User: The target is a CSD domain-containing protein from Alphaproteobacteria.

Target sequence: MENHEGTVKFFNAERGFGFITPDGGGADVFVHISAVQRSGFEVLEPDQRLAFQTLPDRFGKGPKAINLSLLDGSASAGAPARDSAPSGDDDQPDLGDYNPE

Starting binder: SPEDALAMKMWSFISKRVPTKVARMIMNRIMRVVDRARKGELKSVKKVERALLRALKEINRKTGKVSKRLIRRILRKFIREYRKVLRAAQ

In silico complex, binder last:
Amino acid sequence: MENHEGTVKFFNAERGFGFITPDGGGADVFVHISAVQRSGFEVLEPDQRLAFQTLPDRFGKGPKAINLSLLDGSASAGAPARDSAPSGDDDQPDLGDYNPE
Amino acid sequence: SPEDALAMKMWSFISKRVPTKVARMIMNRIMRVVDRARKGELKSVKKVERALLRALKEINRKTGKVSKRLIRRILRKFIREYRKVLRAAQ
Repeated sequence: MENHEGTVKFFNAERGFGFITPDGGGADVFVHISAVQRSGFEVLEPDQRLAFQTLPDRFGKGPKAINLSLLDGSASAGAPARDSAPSGDDDQPDLGDYNPE
Repeated sequence: SPEDALAMKMWSFISKRVPTKVARMIMNRIMRVVDRARKGELKSVKKVERALLRALKEINRKTGKVSKRLIRRILRKFIREYRKVLRAAQ
């Protein structure tokens, strides 16, 4: 019934979760990769625009996003599966950054 | 799950206090430390805390956006939530 729209702020495919910032304000909404995959996507990308619904706060942890739709330009460029490793210090190789031995 | 709760609480705290790009860096390092601990690579709470401390100092060296005070607040909150993860895993 009530739909929300928002922007993906964080998504970690390895750990299987992310956060969406609603357009109307308020706290960022948690999304689990299972809800992403049930909605027909493999992963989300930062800054993607989504329509979504929220489950009530049944778990005392805050609302979770479900029933996602990627509205803006997501039909062909949603998943970064073909993307070679993006350049950048913060998401390239995570070897050796804090290898203390 | 307890790890989801940790992620939600840490993101809520961090995302309000640093630019989004820095918050993403911190969150990814937090989850990497949790993953290392789950895999047995970090065998004590002290080692987990030390690993995150090193990661936060590195992010501050690169960005200048994670003050010493903020690092202490992140670690304190993280350890509180991480102990809940440990209790739930037994």

Expert: The structures and binding effects here are model predictions, so experiments might show something different.

User: What does D4F do in the binder's first helix?

Expert: It ranks better and becomes the running best. The aspartate lies only against the target's F30, while the phenylalanine, in a shifted pose, also reaches F17 and H32. These target rings are exposed on strands, and an aromatic side chain probably covers them better than a short, charged one that prefers water.

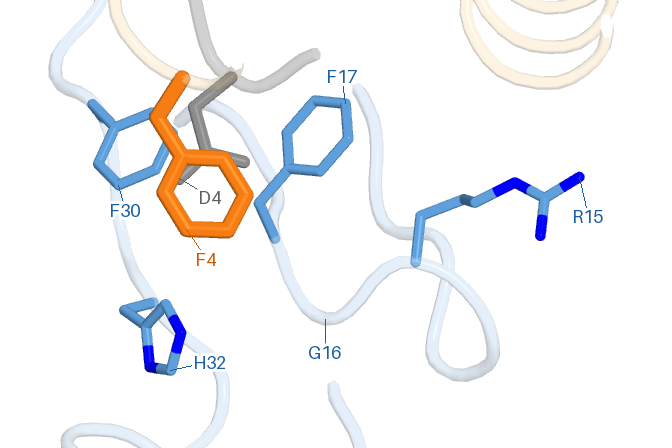
D4F is shown near the target's F17, F30 and H32, with the old side chain gray, the new one orange and target residues blue. These views use one predicted model apiece and draw its polar contacts as dashes; the description keeps to bonds found in a majority of the models.

User: What about F4Y and A7G in helix 1, together with R24F in helix 2?

Expert: This mutant ranks far worse than the running best, and no reliable pose is predicted. Beforehand, the binder's F4 covers the target's F17, F30 and H32, A7 touches F17, and R24 rests on F10 while hydrogen-bonding to the backbone of K9. Phenylalanine cannot make that bond, and glycine removes a methyl group and tends to destabilize helices. Either could matter, as could the tyrosine's hydroxyl, but their effects cannot be separated.

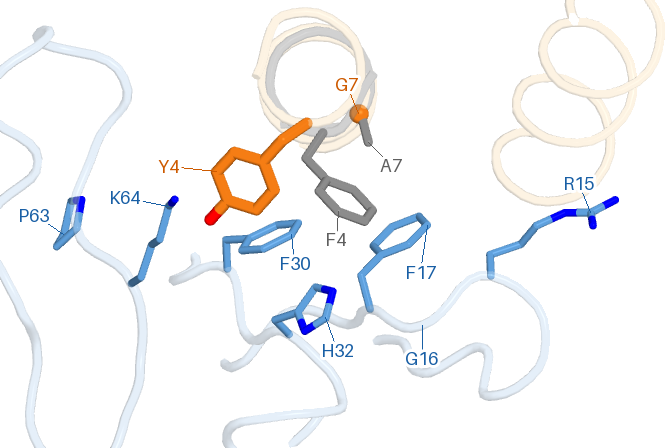
F4Y and A7G are laid onto the earlier pose, near the target's F17, F30 and H32.

User: And R24M on its own?

Expert: R24M is computed to be strongly unfavorable, leaving no dependable pose. Methionine could still offer the target's F10 a long, nonpolar surface, but it lacks the guanidinium group that bonds to the K9 backbone. That suggests the polar tip is important, and that losing it could be enough to explain the previous mutant too.

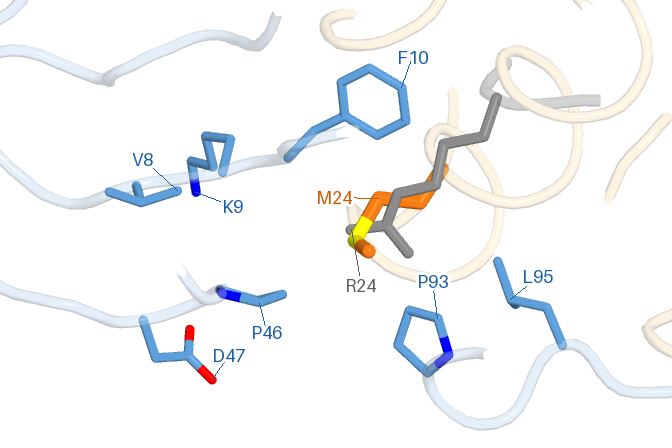
R24M is shown beside the target's K9, F10, P46 and D47.

User: How does A5Y fare in helix 1?

Expert: It ranks about the same, so the running best keeps A5. The alanine touches the target's loop residue K61, whereas the tyrosine, with the binder repositioned, meets P100 near the target's C-terminus. That tail looks flexible from its sequence, so a contact there may be worth little.

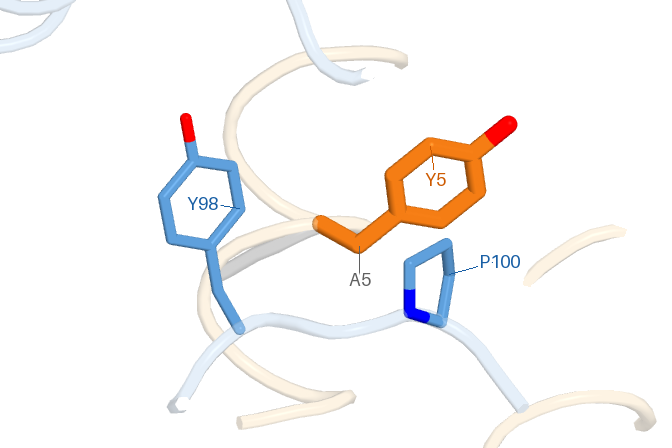
A5Y is shown with the target's Y98 and P100, the old binder laid onto the new pose.

User: What happens with M27F in helix 2?

Expert: The mutant ranks far worse. The methionine nestles against the target's F10 and F17, and the phenylalanine keeps those contacts and adds F19 as the pose moves. The contacts alone do not explain the drop. One possibility is that a flexible methionine molds itself to the target's rings, while a rigid ring forces a poorer fit around it.

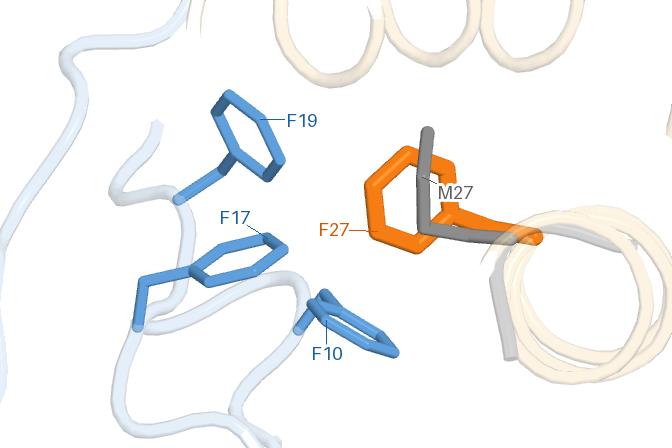
M27F is shown among the target's F10, F17 and F19.

User: What about V85L, in helix 4?

Expert: V85L is computed to be favorable and joins D4F in the running best. Neither side chain has a lasting contact with the target, so there is no direct explanation, although the pose shifts. Leucine suits a helix better than beta-branched valine does, and it may improve the binder's own packing.

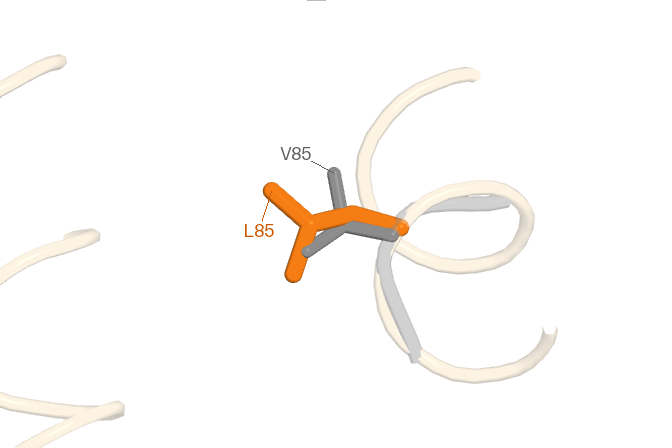
V85L is shown with the old binder laid onto the new pose and no target residue close enough to draw.

User: Suppose F4I is combined with R32K and R36K in helix 2.

Expert: That combination ranks worse and is dropped. Isoleucine at binder position 4 keeps the target's F30 but loses F17 and H32. Positions 32 and 36 keep their positive charge and make no steady target contact before or after. The missing ring is the likeliest cause, though this mutant does not isolate it.

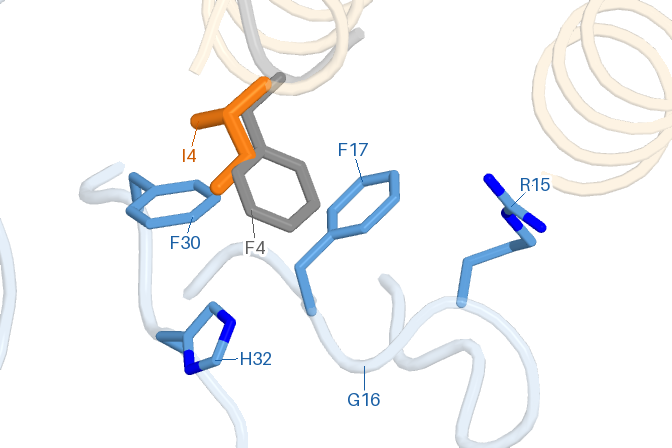
F4I is shown near the target's F17, F30 and H32.

User: Does E41D, in a binder loop, make a difference?

Expert: It ranks level with the running best and is not kept. The substitution shortens the side chain while preserving its charge. The pose moves, but neither version holds on to the target, which fits the neutral result.

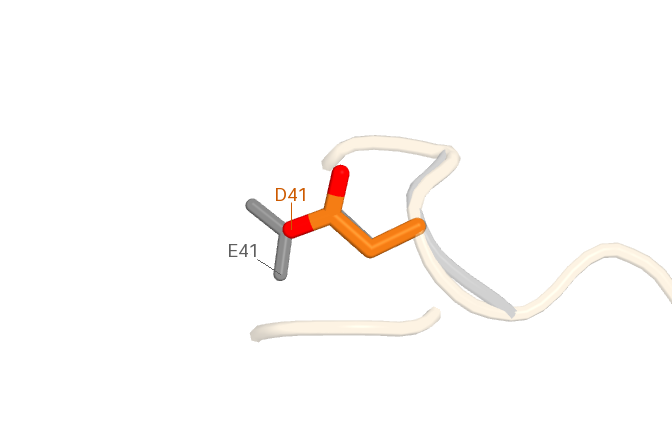
E41D is shown with the old binder laid onto the new pose and no target residue in range.

User: What about W11Q in helix 1, with R32Y and K39Y in helix 2?

Expert: Together they are computed to be highly unfavorable, with no trustworthy pose. In the running best, the binder's W11 lies against the target's K9, F10, F19 and D28, and hydrogen-bonds to D28. Glutamine can donate a hydrogen bond but cannot replace the indole's broad face. The binder's R32 and K39 have no regular target partners, so losing the tryptophan is the main suspect, although the new tyrosines may contribute.

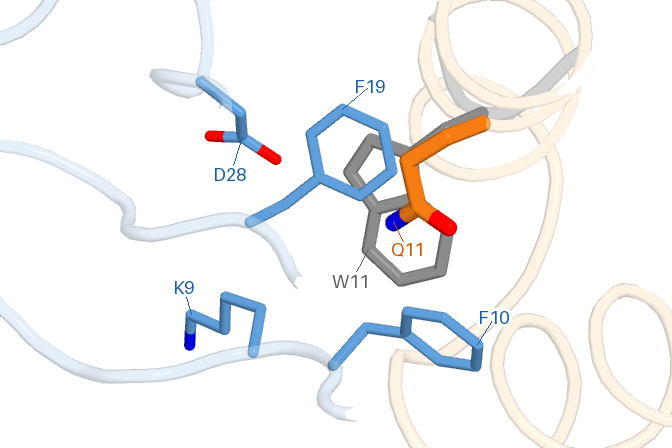
W11Q is laid onto the earlier pose beside the target's K9, F10, F19 and D28.

User: How does R24E compare?

Expert: It ranks far worse, and the prediction does not settle on a pose. In the current running best, the arginine bonds to the backbone of the target's K9, lies against F10 and P46, and forms a salt bridge with D47. Glutamate cannot donate that hydrogen bond and would bring negative charge toward D47. Since neutral methionine also ranks far worse, the shared cause is probably the loss of arginine's interactions, with repulsion a possible extra cost.

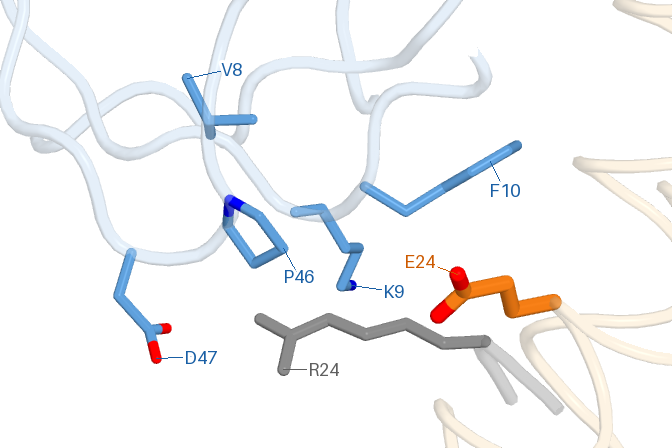
R24E is shown with the target's K9, F10, P46 and D47.

User: And S15R, in the binder's first helix?

Expert: S15R is computed to be roughly neutral, so the serine stays. Serine only grazes the target's loop residue D28, while arginine lies against it and forms a salt bridge. Elsewhere, the binder's M27 loses contact with the target's F17. That loss may offset the gain, or an exposed salt bridge may simply add little in competition with water.

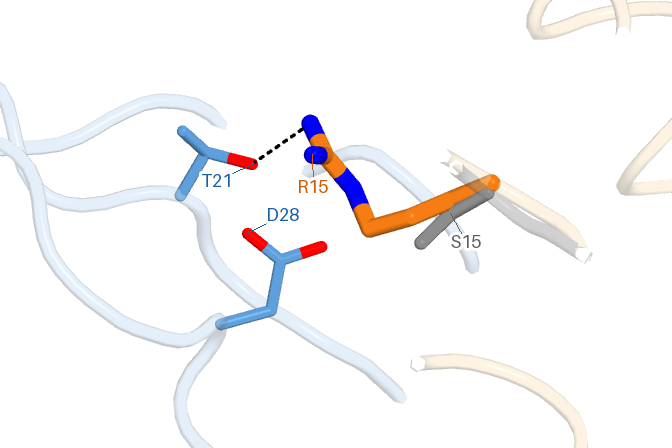
S15R is shown near the target's T21 and D28.

User: What does the loop substitution L42E do?

Expert: The mutant ranks much the same and is set aside. Neither leucine nor glutamate engages the target consistently, which may be why swapping a nonpolar side chain for a charged one matters so little here.

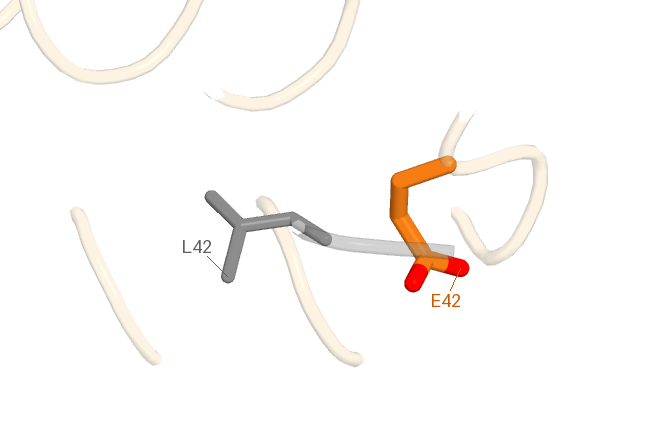
L42E is shown with the old binder laid onto the new pose and no target residue near enough to appear.

User: What about P2A and M8Y in helix 1, plus R38E in helix 2?

Expert: This mutant ranks better, and all three substitutions enter the running best. The binder's M8 touches the target's F19 and F30. In a shifted pose, the tyrosine keeps F19, gives up F30 and reaches the loop at K61 and G62. The binder's R38 sits close to the target's R15, a pairing of like charges that glutamate turns into a salt bridge. Position 2 has no stable target contact either way. Both the charge reversal and the ring's reach are plausible gains, but no substitution can take the credit alone.

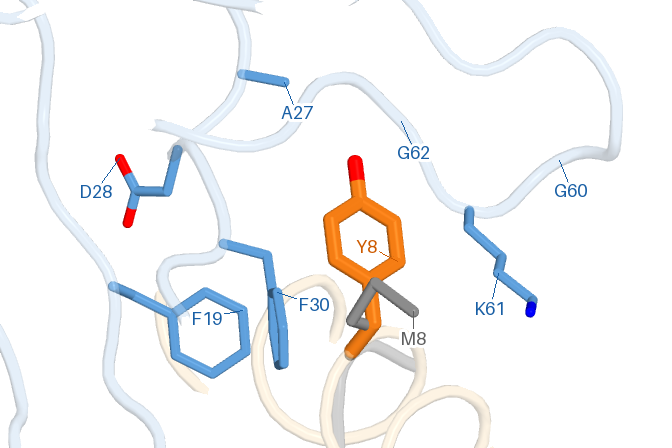
M8Y is shown with the target's F19, F30, K61 and G62.

User: How does F4T do?

Expert: It is computed to be unfavorable, so F4 stays. The pose shifts, and threonine retains the target's F30 without reaching F17 or H32. Aspartate and isoleucine show the same limited reach despite their different chemistry. With this substitution made alone, the case is stronger that position 4 needs a side chain broad enough to span the patch.

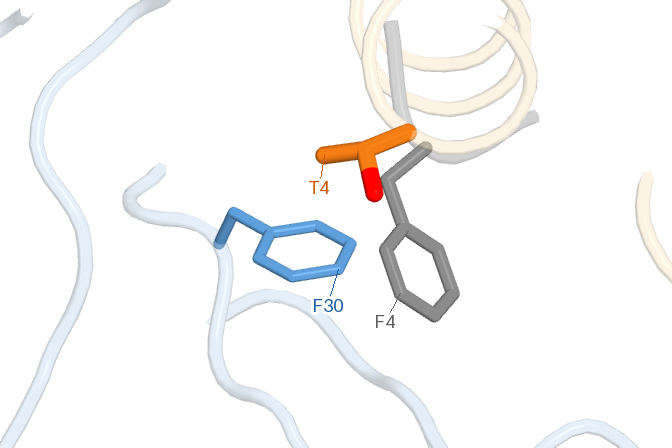
F4T is shown beside the target's F30, the old binder laid onto the new pose.

User: What if A5Y and A7Y in helix 1 come with T20K in helix 2?

Expert: The result ranks far worse, and its placement on the target is uncertain. Beforehand, the binder's A5 just brushes the target's K61, A7 sits against F17, and T20 touches K9. A5Y alone is neutral in an earlier design, which points toward the other substitutions. Tyrosine at position 7 may crowd F17, and lysine at position 20 may repel the target's K9, but neither is tested alone.

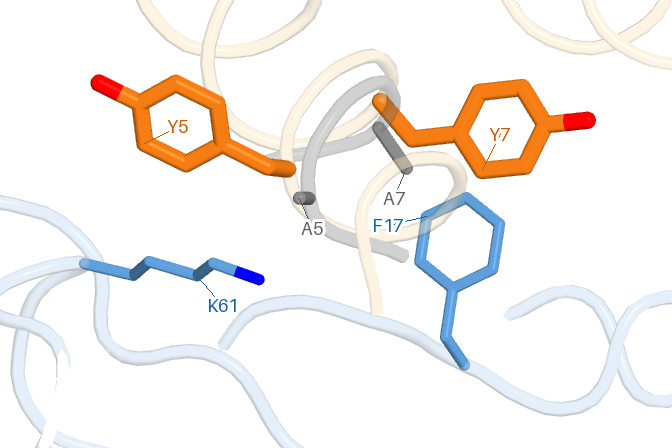
A7Y and A5Y are shown near the target's F17 and K61.

User: And M31V in helix 2?

Expert: It ranks about even with the running best and is not carried forward. Valine keeps the methionine's contacts with the target's R15 and F17, although the binder's Y8 loses touch with K61. A smaller nonpolar side chain appears sufficient here.

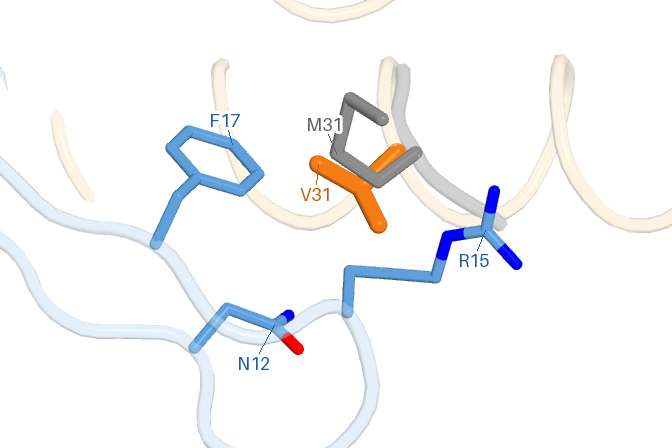
M31V is shown with the target's N12, R15 and F17.

User: Which design is best overall, and what does this target want from a binder?

Expert: The best design carries P2A, D4F, M8Y, R38E and V85L. It ranks far better than the start, and its interface is predicted with confidence.

Final binder: SAEFALAYKMWSFISKRVPTKVARMIMNRIMRVVDRAEKGELKSVKKVERALLRALKEINRKTGKVSKRLIRRILRKFIREYRKLLRAAQ

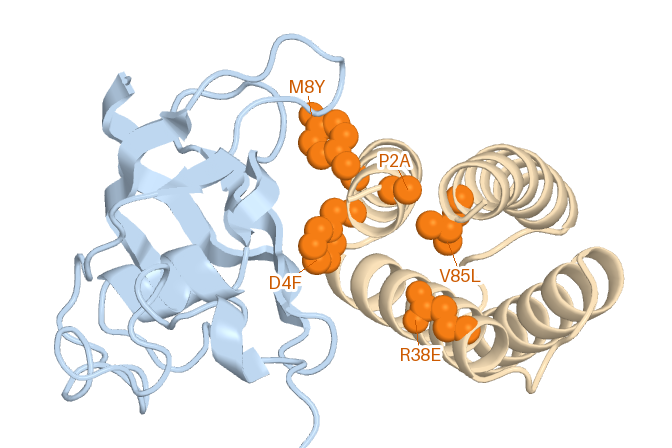
The whole final complex is shown with the target pale blue, the binder pale orange and the side chains that differ from the start as orange spheres.

The predictions favor covering the target's exposed aromatic strands with the binder's first two helices. Phenylalanine at position 4 spans the target's F17, F30 and H32. Tryptophan at 11 covers F10 and F19 and bonds to D28, while tyrosine at 8 links F19 to the K61 loop, though the evidence for both comes from combined substitutions. Flexible methionine is preferred to phenylalanine at 27, a small alanine fits at 7, and either methionine or valine serves at 31.

Among polar residues, the clearest preference is for arginine at binder position 24, facing the target's K9 backbone and D47. The binder's E3, D35 and E38 pair with the target's R15, and N28 bonds to the target's N12, but none is tested individually. Away from the interface, leucine is favored over valine at 85.

The predictions argue against replacing R24, shrinking F4 or W11, and adding bulky rings at 27 or possibly 7. A new contact is not necessarily a gain, since reaching the target's tail or adding a salt bridge to D28 leaves the ranking about where it is.